# Shaping a nanobody against the anti-sigma F factor antagonist

Our target was the anti-sigma F factor antagonist from Bacillota: MLLETEKVDNSLIVKIKGELDLLTAETFRNLVERAITAEKAQHLILDLEHVDFIDSSGLGVILGRYRRIREQGGNMAIVGVKPHVKRVLELAGILGIVKVYHQTEQALQEVN

Our starting nanobody, numbered sequentially like the target, was: QVQLQESGGGLEQPGGSLRLSCATSGVGFTFRFMGWYRQAPGKQRELVATFFSGDFEIYADFVEGRFTISRDNAKNTVYLQMNGLRPEDTAVYYCHAYAAPRGSREAGDYWGQGTQVTVSS

The predicted pose of the binder on its target:
């Protein structure tokens, strides 16, 4: 799993390459938390364009990042999700609390 | 194969309580998450609550803190505790599982037969 981060205004954009699963969830959580803290980001955008698979641990860590961001008064969004991953997010109920956008620029406008 | 069997539905008064149960079996399957959906006559099936590993839970907005999803791992059973029942909660409640054969990434949706909850006016 590779993470790339970029801060735009008060938002942290996190691009994930690989899987979000039992093997990667804790590393993802720790790296994202360090980046939020280091960049003093208020909002979080997850770019899932290169994520082909999410299991229960991956879903849990996404929800955990959502709750973490909400606790500081920020907003969270998801971009670039593939259809089968979007289906899983929908069935899990995550799309009822985190909005999905096609483009990063739209997500940046909506979280601010 | 995955099998889900709901129980605990019935007739209740407004403000009353019911506890739904979903007995699960799936030798050779990994359950990624489970939840409860409901379907009132003439409406689409809608999510009520979802339960993930690590004790993560999501509730639909209409739940408004009245329902609690939980799991008893020893009994392989998922529950929905329903308090403060309202006539608009009247629906067939379905247990749902998103599960895959062990070692596989290919998961599918599994549904129980449903249990009727009726809240009188």
């Amino acid at each position: 799993m590779l993470l790339e981060t970029e801060k735009v205004d008060n938002s942290l954009i996190v691009k994930i390459k690989g899987e979000l699963d039992l093997l990667t969830a804790e590393t993802f959580r720790n790296l994202v938390e360090r980046a939020i803290t280091a960049e003093k980001a208020q909002h979080l955008i997850l770019d899932l364009e290169h994520v082909d698979f999410i299991d229960s641990s991956g879903l849990g860590v996404i929800l955990g990042r959502y709750r973490r961001i909400r606790e500081q008064g920020g907003n969270m969004a998801i971009v670039g999700v593939k259809p089968h991953v979007k289906r899983v997010l929908e069935l899990a109920g995550i799309l009822g609390i985190v909005k999905v956008y096609h483009q990063t620029e739209q997500a940046l406008q909506e979280v601010n | 194969q995955v099998q889900l069997q709901e129980s605990g539905g019935g007739l209740e008064q407004p403000g009353g309580s019911l506890r739904l149960s979903c007995a699960t079996s799936g030798v050779g399957f990994t359950f990624r998450f489970m939840g409860w959906y409901r379907q009132a006559p003439g409406k689409q099936r809608e999510l009520v609550a979802t339960f993930f590993s690590g004790d993560f839970e999501i509730y639909a907005d209409f739940v408004e803190g009245r329902f609690t999803i939980s799991r008893d791992n020893a009994k392989n059973t998922v529950y929905l505790q329903m308090n403060g029942l309202r006539p608009e909660d009247t629906a067939v409640y379905y247990c749902h599982a998103y599960a895959a054969p062990r070692g596989s990434r290919e998961a599918g949706d599994y549904w129980g037969q449903g249990t009727q909850v009726t809240v009188s006016s």

All the structures and binding outcomes here were computational predictions, and none was measured.

## The face against the target's helices

We began with Phe52Tyr, and with this change the nanobody was predicted to bind far worse. Its Phe52, in CDR2, had rested against target Leu59, Ala92 and Ile94, whereas the variant could not be placed reliably. The added hydroxyl may have been awkward to accommodate on so greasy a patch.

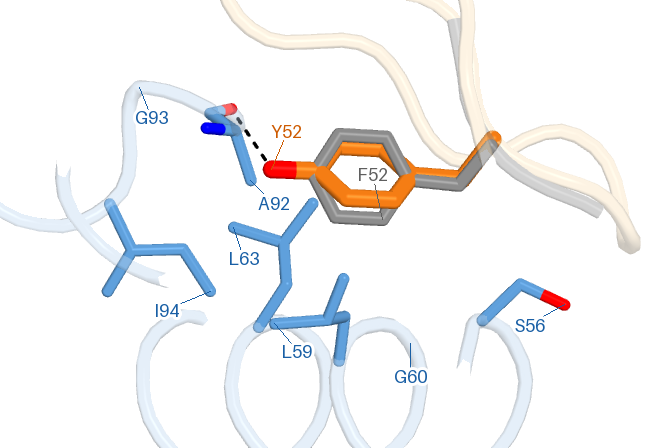
Phe52Tyr is shown with the old side chain in gray, the new one in orange, and target residues including Leu59, Ala92 and Ile94 in blue. Here and below, any dashes link polar atoms that lie close in one sampled model; a bond that most other predictions lack is treated as absent in the text.

For Ile58Val, the predicted effect on binding was essentially none. In CDR2, isoleucine had reached target Leu63, Gly93, Ile94 and Ile97, while the shorter valine kept only Gly93. Those extra contacts apparently added little, and the starting sequence remained the current lead.

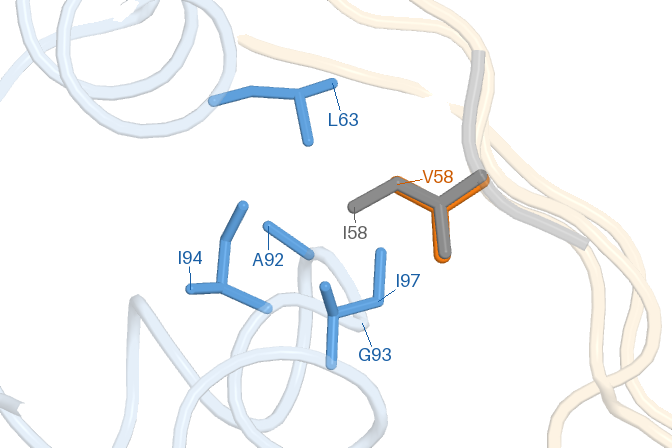
Ile58Val is shown with target Leu63, Gly93, Ile94 and Ile97.

The Phe33Leu/Phe56Leu design was expected to bind far more weakly than the current lead. Binder Phe33, in CDR1, had covered target Leu59, Leu91 and Ala92, and binder Phe56, in CDR2, had met target Gly60 and Leu63. With both rings gone, no dependable complex emerged, and neither change could be blamed alone.

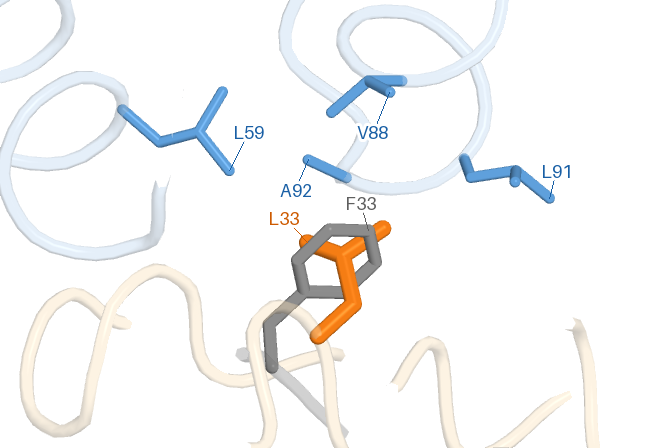
Phe33Leu is laid onto the earlier pose beside target Leu59, Val88, Leu91 and Ala92.

## Binder positions 32 and 33 in CDR1

Next came Arg32Gln, and the result was a tighter predicted binder. Arginine had leaned on target Phe53 and made a hydrogen bond through its backbone to target Ser56. Glutamine kept that bond, added one to the backbone of the same serine, and settled against target Asp55. Its compact, neutral amide plausibly suited this polar spot better.

Meanwhile, in CDR3, Arg102 replaced Arg105 at target Glu19 and Phe53 and also formed a salt bridge with target Asp21, so the benefit may not have been purely local. This design became the current lead.

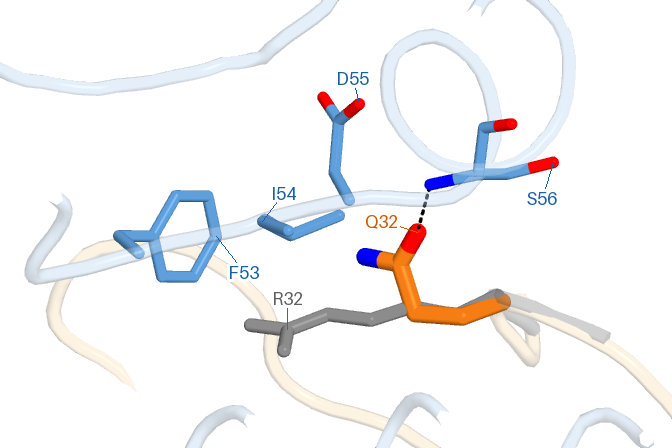
Arg32Gln is shown with target Phe53, Asp55 and Ser56.

When Phe33Tyr was made, the nanobody was predicted to bind far worse. Phenylalanine had sat on target Leu59, Leu91 and Ala92, and tyrosine gave no trustworthy arrangement. One likely reason was the cost of burying a hydroxyl among nonpolar side chains.

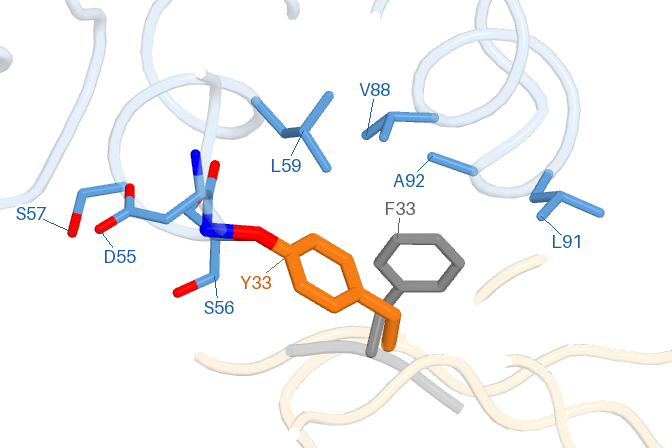
Phe33Tyr is shown with target Leu59, Val88, Leu91 and Ala92.

For Phe33Trp/Arg102Ser, the computed effect on binding was a large decrease. Tryptophan kept the old ring's partners and also touched target Val88. Serine gave up the contacts with target Glu19, Asp21 and Phe53, which binder Arg105 only partly recovered. Binder Gln32 and His96 also lost their packing against target Asp55 and Leu91, respectively. Either change could have been responsible.

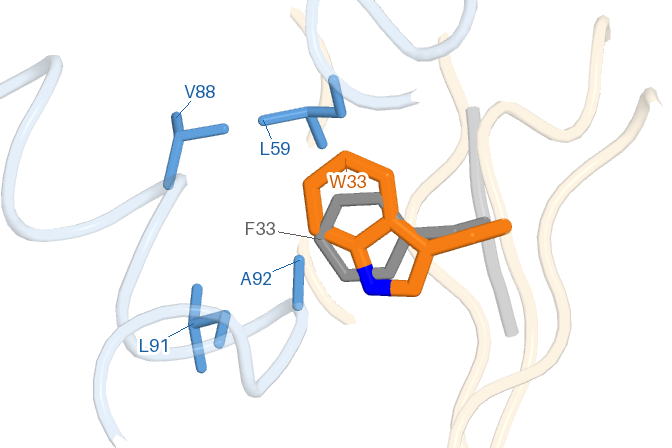
Phe33Trp is shown with target Leu59, Val88, Leu91 and Ala92.

The Gln32Tyr design was expected to hold the target far more weakly than the current lead. Glutamine had hydrogen-bonded to target Ser56 while lying against target Asp55, but the variant found no convincing position. A rigid ring perhaps could not fit where flexible glutamine and arginine had.

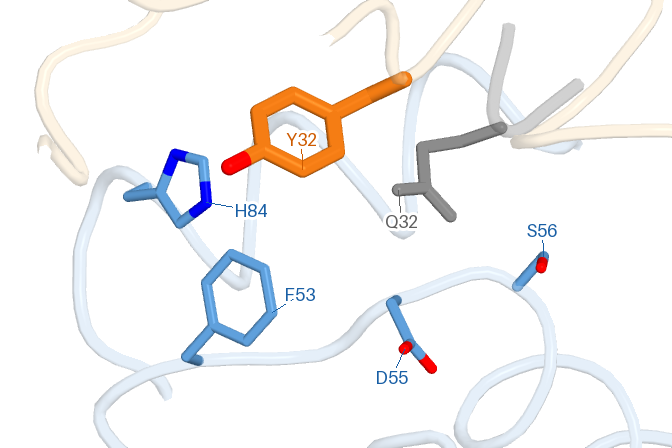
Gln32Tyr is shown with target Phe53, Asp55, Ser56 and His84.

## Across CDR2 and CDR3

Then it was the turn of Thr50Gln, which gave a far looser predicted binder. This CDR2 threonine had both touched target Ala92 and hydrogen-bonded to its backbone. The variant's placement was uncertain, but glutamine may simply have been too long for such a close approach.

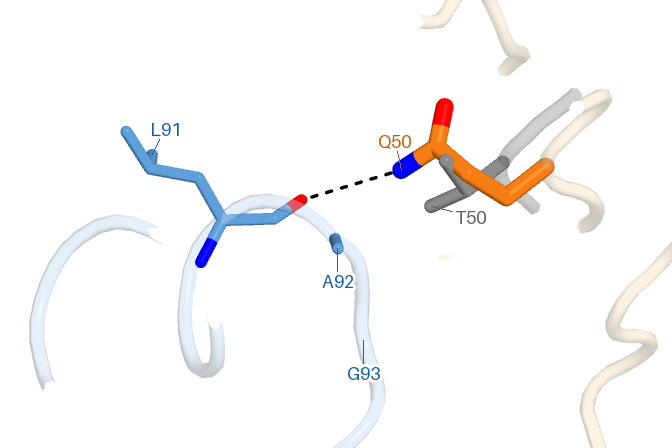
Thr50Gln is shown with target Leu91, Ala92 and Gly93.

With Phe52Val/Tyr98Phe, the nanobody was predicted to bind about equally well. Valine met target Leu59 and Leu63, just as Phe52 did in the current lead, and Phe98 in CDR3 retained target Val88 and Leu91. Binder Phe56 gained target Gly64, while binder Glu57 lost its backbone bond to target Arg67. Neither the ring at 52 nor the hydroxyl at 98 seemed essential, but the pair was not carried forward.

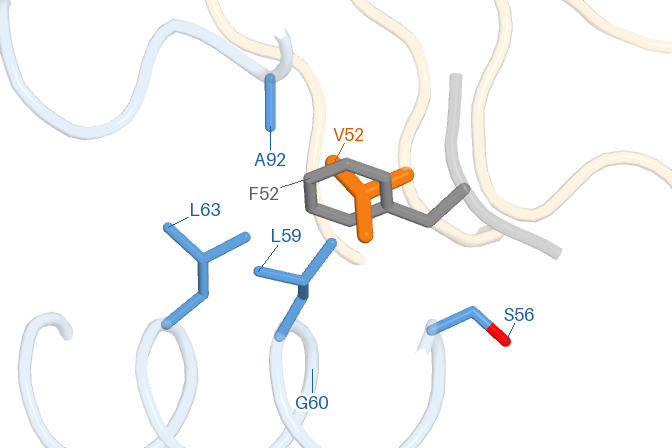
Phe52Val is shown with target Ser56, Leu59 and Leu63.

For Phe52Tyr/Arg102Leu, the modelled effect on binding was a decrease. This time tyrosine could be placed, and it kept target Leu59 and Leu63. Leucine made no lasting contact, although binder Arg105 took over target Glu19, Asp21 and Phe53. The bond from binder Glu57 to target Arg67 vanished again, but the previous design had tolerated that, so the contacts left this drop unexplained.

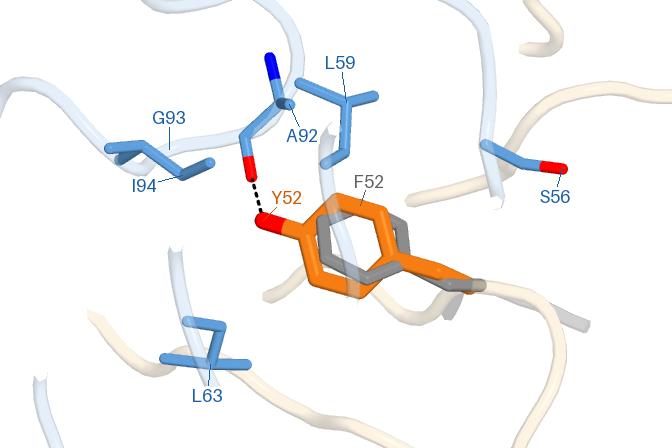
Phe52Tyr is shown with target Leu59, Leu63, Ala92 and Ile94.

The Ala100Ser design was expected to bind about as tightly as the current lead. In CDR3, alanine had touched target Phe53, whereas serine had no consistent partner. Binder Arg102 lost its salt bridges as Arg105 picked up target Glu19 and Phe53, suggesting that the two arginines could cover for each other. The change was not kept.

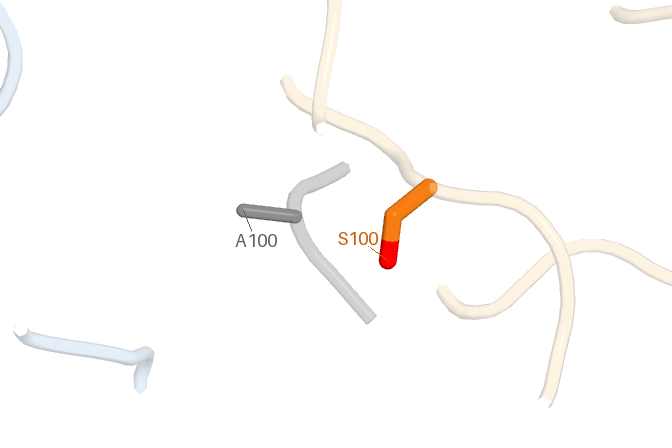
Ala100Ser is shown with the old binder laid onto the new pose and no target residue near enough to draw.

Next under evaluation was Tyr98Leu/Asp109Tyr, a far looser binder by prediction. Within CDR3, Tyr98 had lain across target Val88 and Leu91, while Asp109 had only grazed that leucine. No reliable complex was obtained, and we could not separate the loss of one ring from the addition of another.

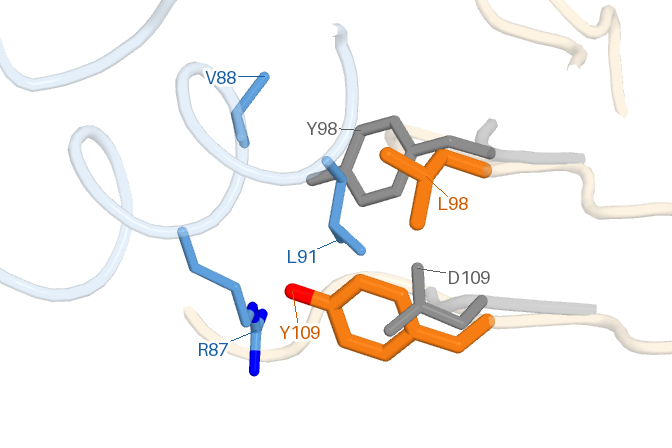
Tyr98Leu/Asp109Tyr is laid onto the earlier pose beside target Arg87, Val88 and Leu91.

When Phe52Tyr/Ser53Asp was made, the nanobody was predicted to bind worse. Tyrosine kept target Leu59 and traded Leu63 for Ala92, even hydrogen-bonding to that alanine's backbone. Binder position 53 only brushed target Ser56, before and after. The new bond may not have repaid the losses elsewhere: binder Glu57 let go of target Arg67, and binder Arg105 only partly replaced the salt bridges of Arg102.

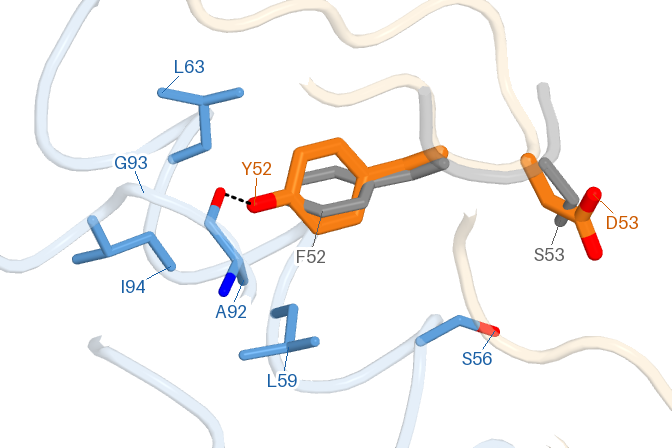
Phe52Tyr/Ser53Asp is shown with target Ser56, Leu59, Leu63 and Ala92.

## Around target Leu59 and Leu63

For Phe56Asn, the predicted effect on binding was an increase. The CDR2 ring had contacted target Gly60 and Leu63, and asparagine kept only Leu63. However, binder Ser53 gained a hydrogen bond to the backbone of target Ser56, so the smaller, polar residue may have let the loop settle more favorably. This became the current lead, carrying Gln32 and Asn56.

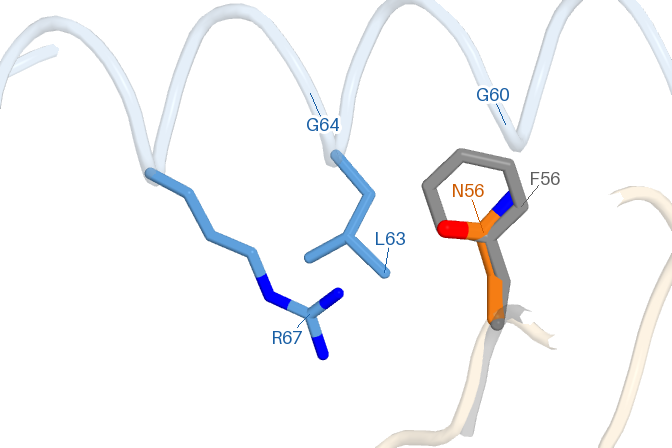
Phe56Asn is shown with target Gly60, Leu63, Gly64 and Arg67.

The Phe33Pro/Arg105Asn design was expected to bind far more weakly. In the current lead, Phe33 covered target Leu59, Val88, Leu91 and Ala92, and binder Arg105 paired with target Glu19 and Asp21. The variant could not be positioned with confidence. Losing the ring, constraining the backbone with proline and removing a charge could each have contributed.

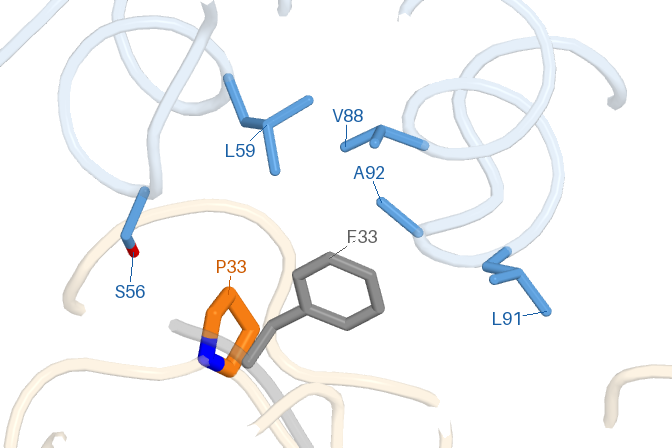
Phe33Pro is laid onto the earlier pose beside target Leu59, Val88, Leu91 and Ala92.

Then came Phe52Ile/Glu57Thr, and the result was a tighter modelled binder. Phenylalanine had touched target Leu59, Gly60 and Leu63, whereas isoleucine sat against target Ser56 and Leu59. Threonine preserved the backbone bond to target Arg67, and the binder's own Asp55 added another. At target Ser56, binder Gln32 exchanged its backbone bond for a side-chain one, and binder Ser53 lost its bonds.

The smaller residues may have reseated CDR2, though neither could take the credit alone. Both were carried into the current lead.

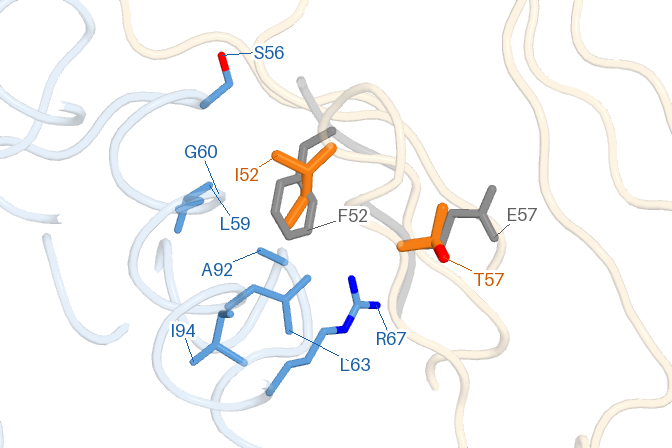
Phe52Ile/Glu57Thr is shown with target Ser56, Leu59, Leu63 and Arg67.

With Phe33Ile, the nanobody was predicted to bind worse. Isoleucine retained target Leu59, Leu91 and Ala92, and binder Ile52 even gained that alanine. The contacts alone did not explain the loss, but a branched chain perhaps filled the space less snugly than a flat ring.

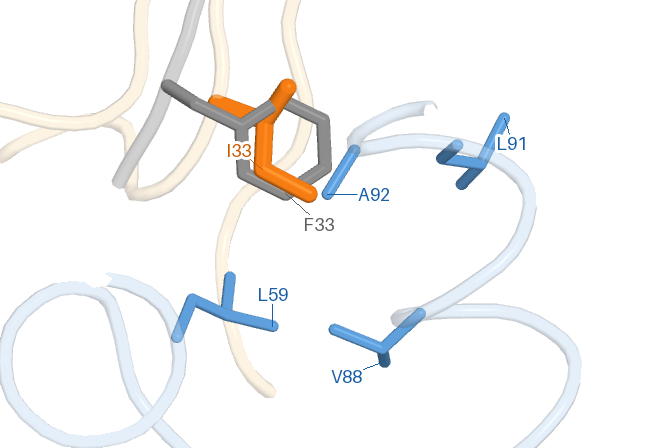
Phe33Ile is shown with target Leu59, Val88, Leu91 and Ala92.

For Asn56Arg, the computed effect on binding was a large decrease. Asparagine had rested on target Leu63, and arginine yielded no credible complex. A long, positive side chain might have been crowded here or repelled by nearby target Arg67.

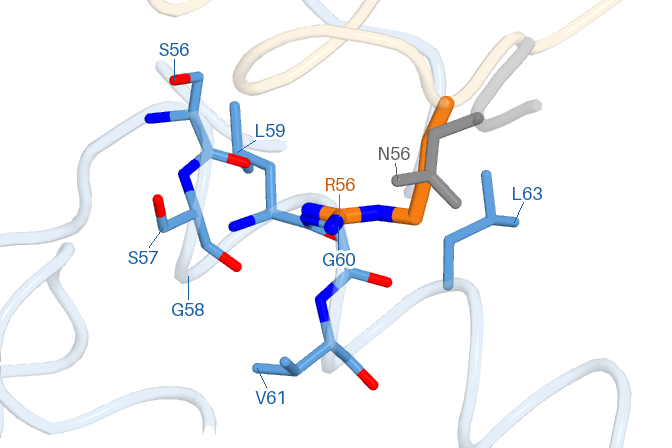
Asn56Arg is laid onto the earlier pose beside target Leu59, Gly60 and Leu63.

The Phe33Trp design, with no accompanying change, was expected to bind far more weakly than the current lead. Tryptophan kept target Leu59, Leu91 and Ala92 and added Val88, while binder Asn56 gained a hydrogen bond to target Arg67. Those gains did not account for the outcome. The larger ring probably fitted poorly, which may also have hurt the earlier Phe33Trp/Arg102Ser design.

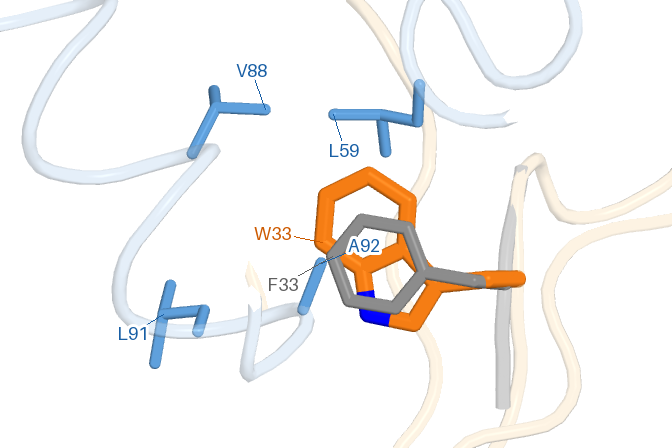
Phe33Trp is shown among target Leu59, Val88, Leu91 and Ala92.

## The whole interface

The best design overall carried Arg32Gln/Phe52Ile/Phe56Asn/Glu57Thr. Its interface was modelled with confidence, and it was predicted to bind far better than the starting nanobody.

Its sequence was: QVQLQESGGGLEQPGGSLRLSCATSGVGFTFQFMGWYRQAPGKQRELVATFISGDNTIYADFVEGRFTISRDNAKNTVYLQMNGLRPEDTAVYYCHAYAAPRGSREAGDYWGQGTQVTVSS

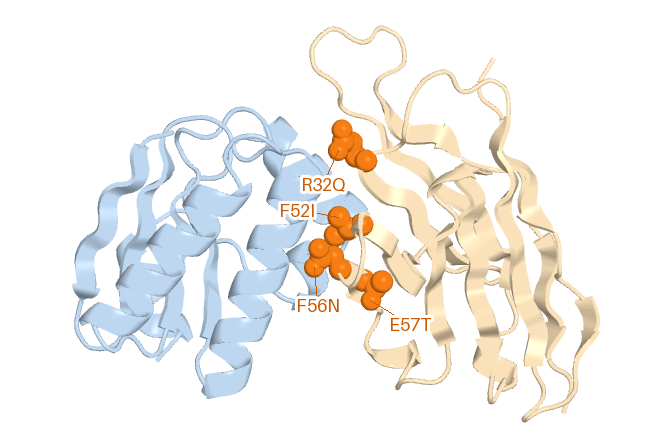
The final complex is shown with the target in pale blue, the binder in pale orange, and side chains that differ from the start as orange spheres.

So what did this target want from a binder? Above all, the predictions favored phenylalanine at binder position 33, against the hydrophobic patch of target Leu59, Leu91 and Ala92. Tyrosine, tryptophan and isoleucine each did worse as single changes. Around it, binder Tyr37 and the short Thr50 hydrogen-bonded to the target's backbone, while an aromatic residue at 98 covered target Val88 and Leu91.

On the polar side, the predictions favored glutamine at binder position 32, bonding to target Ser56. Each lead also had a CDR3 arginine, at 102 or 105, paired with target Glu19 and often Asp21. In CDR2, the preferred combination was a compact hydrophobic isoleucine at 52, a small neutral asparagine at 56 and threonine at 57, with the loop's backbone holding target Arg67. Binder position 58 accepted either isoleucine or valine.

The predictions argued against tyrosine at binder positions 32 and 52, glutamine at 50 and arginine at 56. They also argued against adding bulk just to gain contacts, since fit appeared to matter more than how much of the target a side chain touched.